Biochemist: Which surface does this 69-residue minibinder cover on its target, a spore coat protein U/FanG domain-containing protein?

The target sequence is MFKTLISGAAASGTALIAAGLLAASPAAAATATGTLAVSATVTANCTVSTSALAFGNVDVTAGTNVDSTGGLSVTCTNGTAWAASAGVGTGTGATFANRKMANGSNLLNYNIYTTSARTTVWGDGTASTATIGGTGSGSAQSVTVYGRVGSGQTSLPAGAYADTVAVTVTY

The starting binder is KKATVVLPVGSAEAFEEFFKDEDRMIERIRRAYRQAGVNITEEQARQIYEQAERNGGSVDVSNSDFEDQ

Co-folded model of the target and the binder:
Amino acid sequence: MFKTLISGAAASGTALIAAGLLAASPAAAATATGTLAVSATVTANCTVSTSALAFGNVDVTAGTNVDSTGGLSVTCTNGTAWAASAGVGTGTGATFANRKMANGSNLLNYNIYTTSARTTVWGDGTASTATIGGTGSGSAQSVTVYGRVGSGQTSLPAGAYADTVAVTVTY
Amino acid sequence: KKATVVLPVGSAEAFEEFFKDEDRMIERIRRAYRQAGVNITEEQARQIYEQAERNGGSVDVSNSDFEDQ
């Protein structure tokens, strides 16, 4: 950007050509800098999925328990403590001591346990039940739950028996 | 915070019968959620039913999918 240049009050106006100049220097690297404030918050979150507890065929006359397994997959933010609880299920008159699968008005007693020994009922921590706990890793964590249909339920008719149990992960 | 899902339980053929009667299963799902203190809509329960049907009994629900009622 030039402001030239020439204004002479001189009697011989030759100097009016101010030459300038100008050899423009090679641009020294001038930079302009600013900042952009950037922020984020990582919040704790958990997701959960289930794999059905399927007992298959139950022969109520066999005199033996029928054992099976189901599962949870729990994904929590790394370092987040979590606890998984189970409800009593939807069978009429179900309790933590006696869960019930239903076929119409017919009720098949069963339960769900926290270990393969099937000694501690999986529930909400009340009535001598236990929850299942862990600490999130950021990746899916597999949990096995253990089911048992007790022997000796010989009054029940053949048919398909089902229940639905709420599972709550608290974190 | 809480994340709530359902665990289907059944004897032989129960899951075949589970998927034959959508309205009954939706009602069972809604009852199970109410036991956990969560009121879900019929449409939310239908989505859970359909997910379980597609996945052979697996259900995946985060806390952000359903708010405490």

Structural biologist: It covers a groove between two stretches of the target, roughly Ala44 to Asn57 and Ala160 to Tyr171. The binder's strand, residues 1 to 10, lies between them and hydrogen bonds to both, while its loops and helices meet the edges. All the structures and binding outcomes we discuss are computed, and none is measured. Each step is compared with the template, the best design so far.

Biochemist: What does L7V do in that strand?

Structural biologist: It is predicted to weaken binding. Valine keeps the backbone bond to target Val165 and the contact with Thr50, but loses Ala52, probably because it is shorter than leucine.

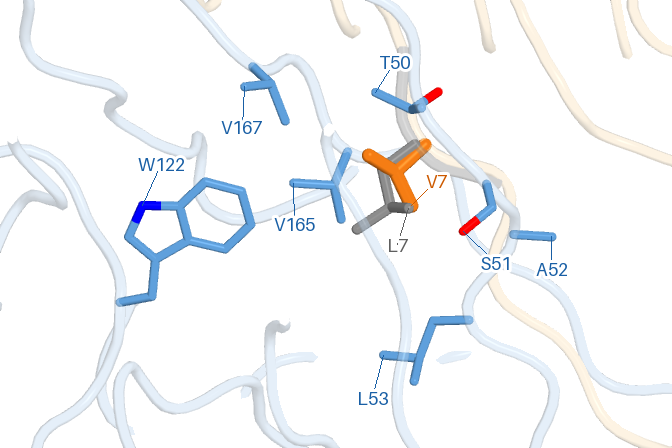
L7V, with the old side chain gray, the new one orange, and target residues including Thr50, Ala52 and Val165 blue. In every panel, a dashed line is a polar contact in that particular model; the discussion ignores those that don't recur across predictions.

Biochemist: And G57R, in a loop?

Structural biologist: The calculation disfavors it. Glycine grazes target Thr50 and Ala52, while arginine finds no stable partner. Elsewhere the binder gains a contact with target Ala162 and loses others with Asn57 and Ala160, suggesting that the bulk shifts its seating.

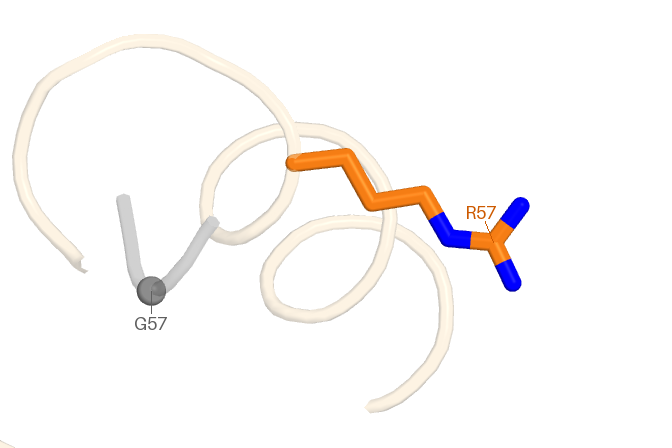
G57R, with the old binder laid onto the new pose and no target residue near enough to draw.

Biochemist: What about E13N?

Structural biologist: Predicted binding is essentially unchanged. Either loop residue only brushes target Ala160, so the charge seems dispensable.

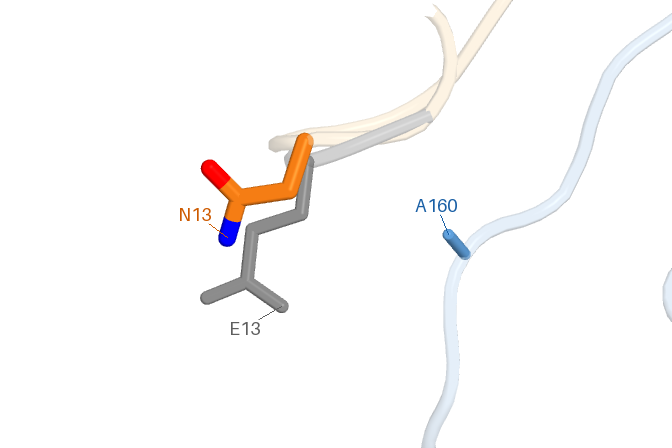
E13N beside target Ala160.

Biochemist: Does reversing a charge with D60K matter?

Structural biologist: The calculation is indifferent. Both loop residues rest against target Ser49, which has no charge of its own.

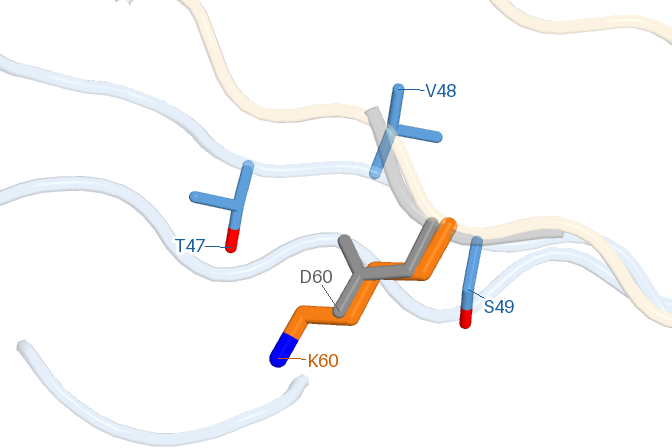
D60K with target Thr47, Val48 and Ser49.

Biochemist: How does I29Q fare in the second helix?

Structural biologist: It is disfavored by the calculation. Both residues scarcely reach target Thr164, so direct contact doesn't explain it. A polar group may unsettle the binder's own packing: its Ala12 and Glu17 lose target contacts, while its Glu13 and Ala14 gain some.

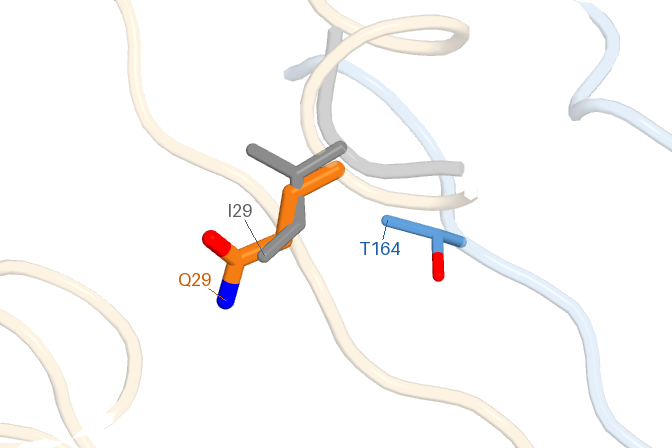
I29Q near target Thr164.

Biochemist: What happens with L7R+A32S+V59M?

Structural biologist: This step is predicted to weaken binding greatly. In the template, binder Leu7 and Val59 engage target Thr50, and binder Ala32 meets target Thr164. The mutant cannot be placed reliably. A charge in the groove is a plausible cause, but no mutation is isolated.

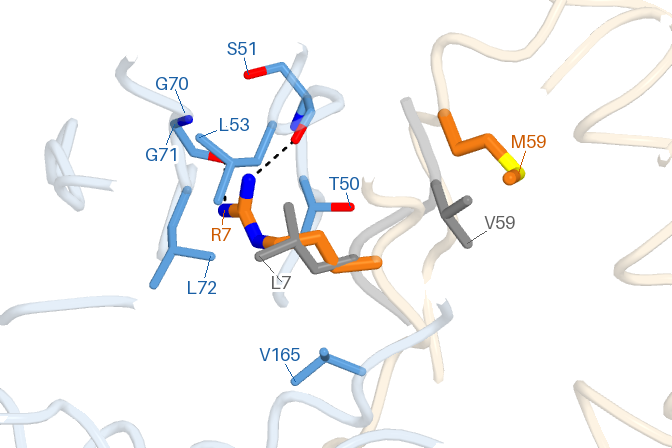
L7R and V59M with target residues including Thr50, Leu53 and Val165.

Biochemist: And F15Y, in the first helix?

Structural biologist: Binding is predicted to weaken. Phenylalanine covers target Ala52 and Ala54, whereas tyrosine keeps only Ala52. Those methyl side chains presumably offer a hydroxyl little.

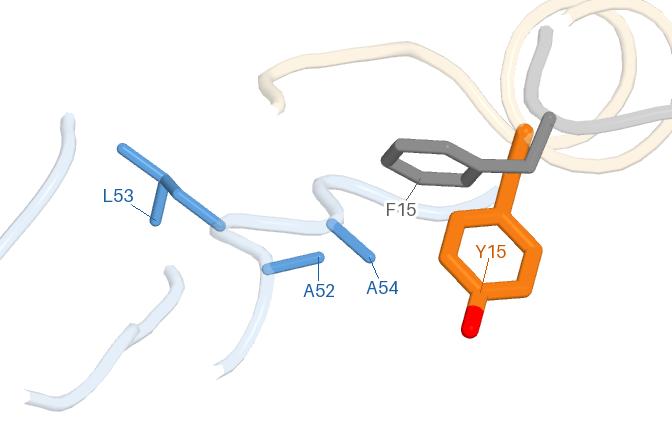
F15Y with target Ala52, Leu53 and Ala54.

Biochemist: Back in the strand, what about V5M?

Structural biologist: The prediction stays about level. Methionine retains target Thr50 and the backbone bond to Val167, but gives up valine's packing against target Val48 and Val167. The contacts don't explain why that is tolerated.

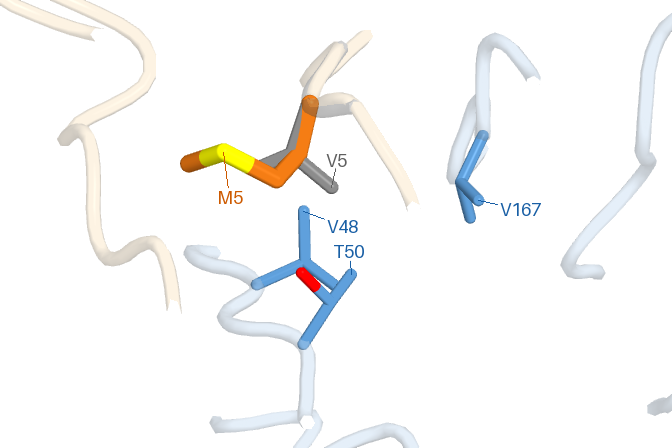
V5M with target Val48, Thr50 and Val167.

Biochemist: What does R31H do?

Structural biologist: It is neutral in the calculation. Both side chains reach from the second helix to target Thr90, so that contact apparently doesn't need arginine.

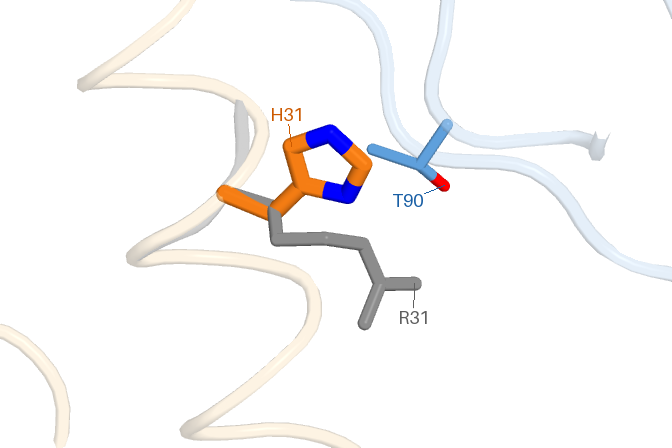
R31H beside target Thr90.

Biochemist: And K2R?

Structural biologist: It is neither favored nor disfavored. One long, positive side chain replaces another near the strand's start, still lying against target Thr168.

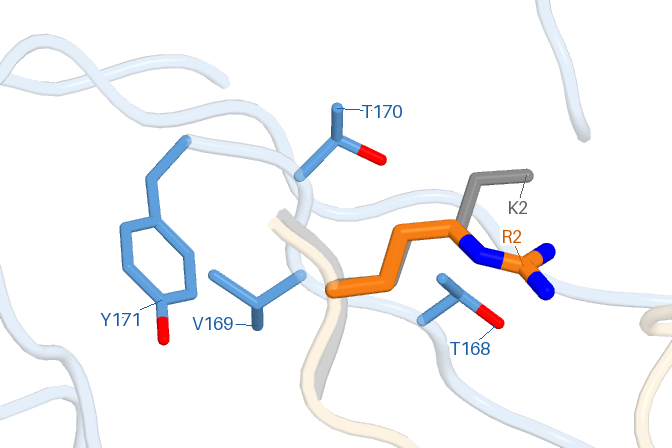
K2R with target Thr168 through Tyr171.

Biochemist: How about L7M?

Structural biologist: Predicted binding holds steady. Methionine keeps target Thr50 and the Val165 backbone bond, and trades Ala52 for Trp122 and Val145. Those hydrophobic contacts may supply the compensation that valine lacks here.

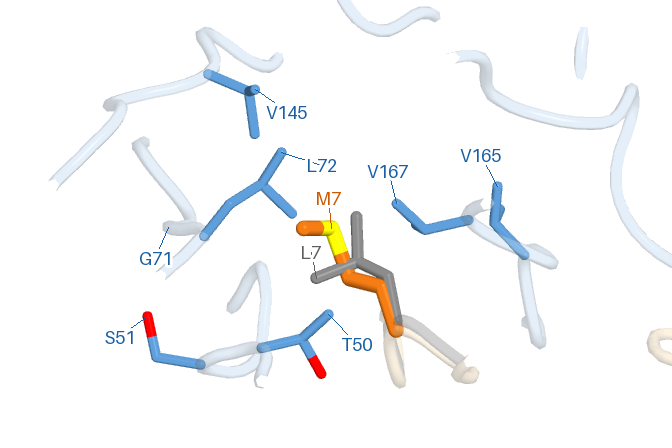
L7M with target residues including Thr50, Val145 and Val165.

Biochemist: What comes of G10K+E13D+G57A?

Structural biologist: The calculation strongly disfavors it and gives no trustworthy placement. In the template, binder Gly10 makes backbone bonds to target Leu53 and Phe55, while the other two positions only skim the surface. Lysine may not fit where the strand runs so close, though the three effects can't be separated.

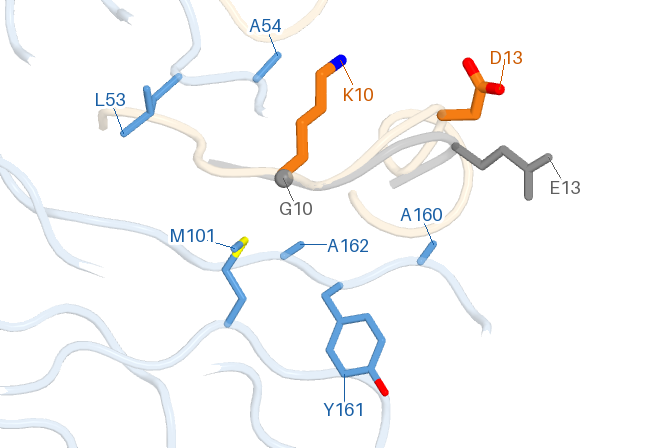
G10K and E13D with target residues including Leu53, Met101 and Ala160.

Biochemist: And A3H+P8V+A14M?

Structural biologist: Together they leave predicted binding about the same. Binder His3 adds packing and hydrogen bonds with target Cys46 and Tyr171. However, binder Val8 loses proline's contact with target Ala52, binder Phe15 leaves target Ala54, and binder Met14 stays peripheral. Gains and losses may cancel.

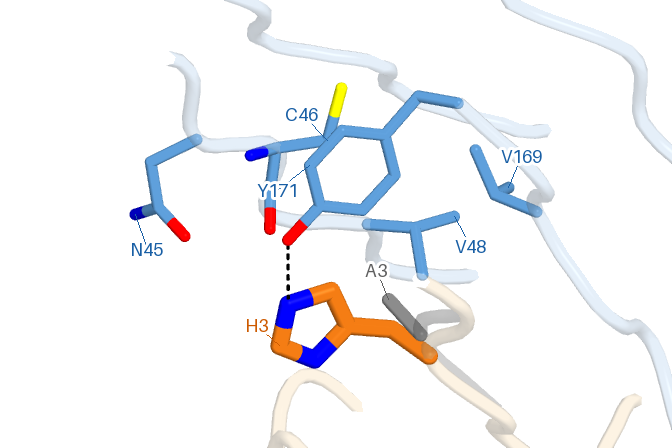
A3H with target residues including Cys46, Val169 and Tyr171.

Biochemist: What does V9R do?

Structural biologist: It is predicted to weaken binding sharply. Valine sits in a largely hydrophobic pocket lined by target Leu53, Phe55, Met101 and Tyr110. Arginine lies against target Ala54 instead, its backbone bonding to Leu53 and Phe55 in place of Asp163. Binder Lys1, Thr4 and Val6 also lose hydrogen bonds. The strand seems to slip to avoid burying a large, charged group.

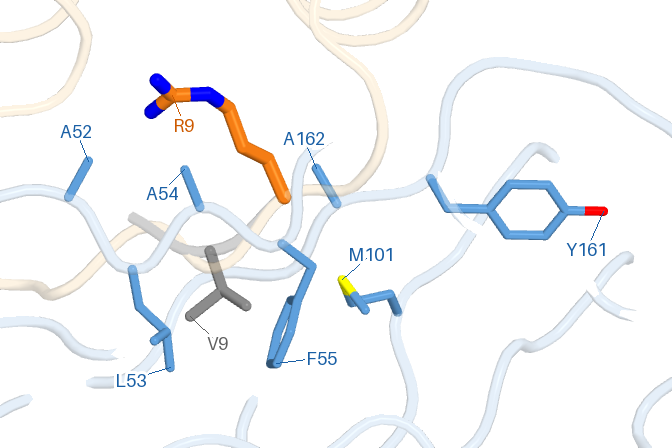
V9R with target residues including Leu53, Ala54, Phe55 and Met101.

Biochemist: And P8F?

Structural biologist: It is strongly favored by the calculation and replaces the starting design as the template. Phenylalanine keeps the backbone bond to target Leu53 and leans on Thr164, where proline meets Ala52. Binder Phe18 also gains contact with target Ala160. Proline generally suits strands poorly, but the neutral step containing P8V hints that the ring matters beyond proline's removal.

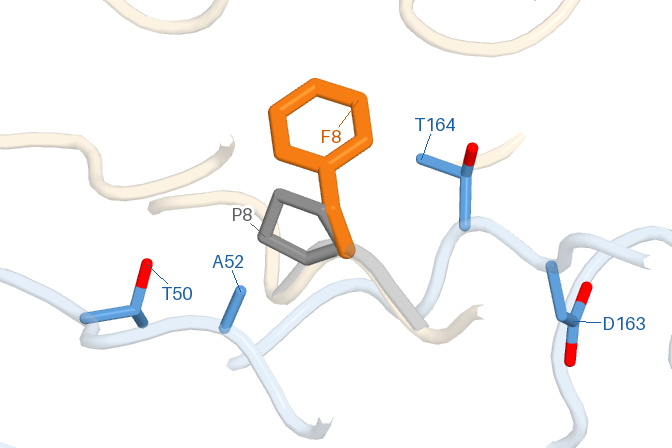
P8F with target Thr50, Ala52, Asp163 and Thr164.

Biochemist: On that template, what about V5L+V9A+F18M?

Structural biologist: The combination is predicted to strengthen binding, and all three mutations carry forward. Binder Leu5 keeps target Val48, Thr50 and Val167 and adds Ser49. Binder Ala9 retains target Leu53, Tyr110 and the Asp163 backbone bond, but no longer reaches Phe55 or Met101. Binder Met18 largely withdraws from target Ala160 to Ala162. Leucine may fill the groove better, but no single mutation can take the credit.

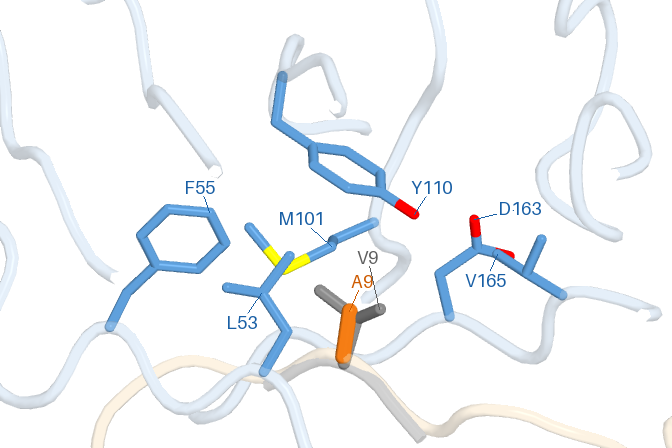
V9A with target residues including Leu53, Phe55, Met101 and Tyr110.

Biochemist: What does A3T change?

Structural biologist: Little, by the calculation, so the template keeps alanine. Both residues bond to target Val169 through the backbone, which needs no particular side chain.

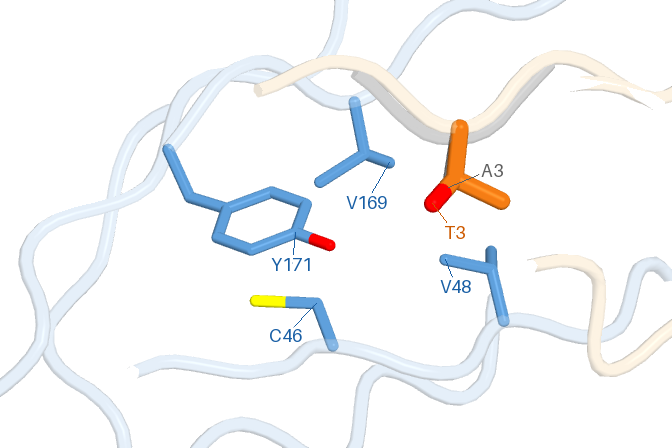
A3T with target Cys46, Val48, Val169 and Tyr171.

Biochemist: And F8Y?

Structural biologist: The calculation disfavors it. Tyrosine keeps the contacts with target Leu53 and Thr164. Binder Arg31 loses a hydrogen bond to target Thr90, while binder Asp60 and Asn63 gain bonds to target Ser49 and Tyr171. These contacts give no clear explanation, though the hydroxyl may be costly to bury.

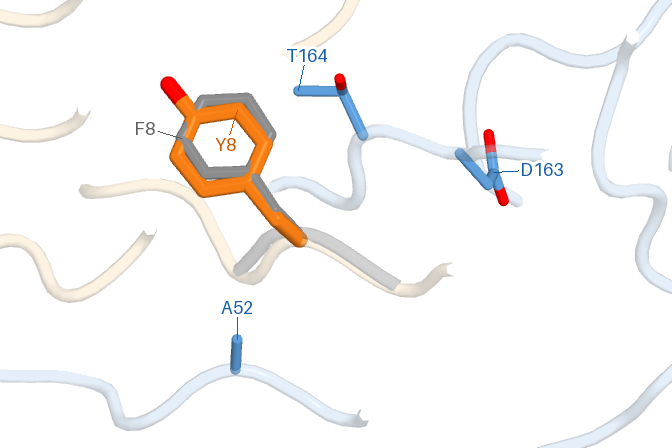
F8Y with target Ala52, Asp163 and Thr164.

Biochemist: How does K1L+L7R+R28Y fare?

Structural biologist: It is predicted to weaken binding severely, leaving the binder's position uncertain. In the template, binder Lys1 bonds to target Ala44 and Tyr171, binder Leu7 lies against target Thr50, and binder Arg28 makes only glancing contact. Both steps containing L7R go this way, which casts suspicion on it without isolating it.

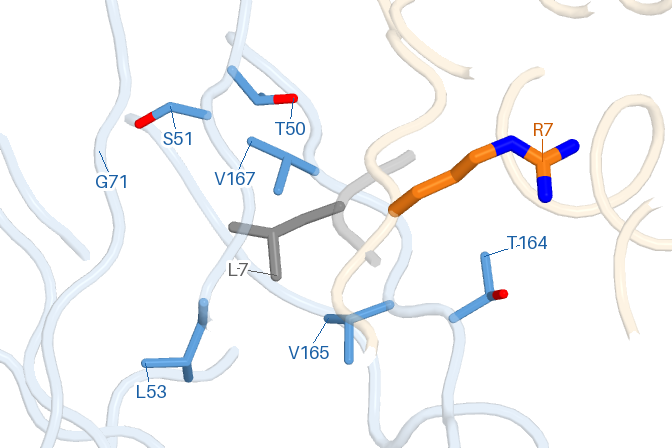
L7R with target residues including Thr50, Leu53, Val165 and Val167.

Biochemist: Which design comes out best overall?

Structural biologist: The one carrying V5L+P8F+V9A+F18M, which the calculation strongly favors over the start and places with confidence.

Its sequence is KKATLVLFAGSAEAFEEMFKDEDRMIERIRRAYRQAGVNITEEQARQIYEQAERNGGSVDVSNSDFEDQ

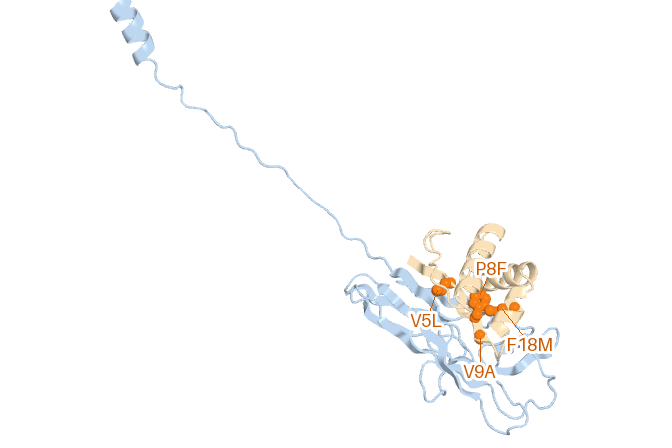
The final complex, with the target pale blue, the binder pale orange and the side chains that differ from the start as orange spheres.

Biochemist: So what does this target want from a binder?

Structural biologist: The predictions favor a strand whose backbone bonds to both sides of the groove, with a nonpolar middle. The clearest gain is phenylalanine at binder position 8, against target Thr164. Along the binder, position 7 suits leucine or methionine, and position 5 accepts valine, methionine or leucine. Position 9 suits a small hydrophobic residue, either valine or, alongside Leu5 and Met18, alanine. The favored design also keeps its Gly10, Phe15, Ile29 and Gly57, while positions 2, 3, 13, 31 and 60 tolerate the single mutations seen there.

The predictions argue against arginine at binder position 9 or 57, and less directly against arginine at 7 or lysine at 10. They also disfavor shortening the binder's Leu7 to valine, replacing its Ile29 with glutamine, or adding a hydroxyl to its Phe8 or Phe15.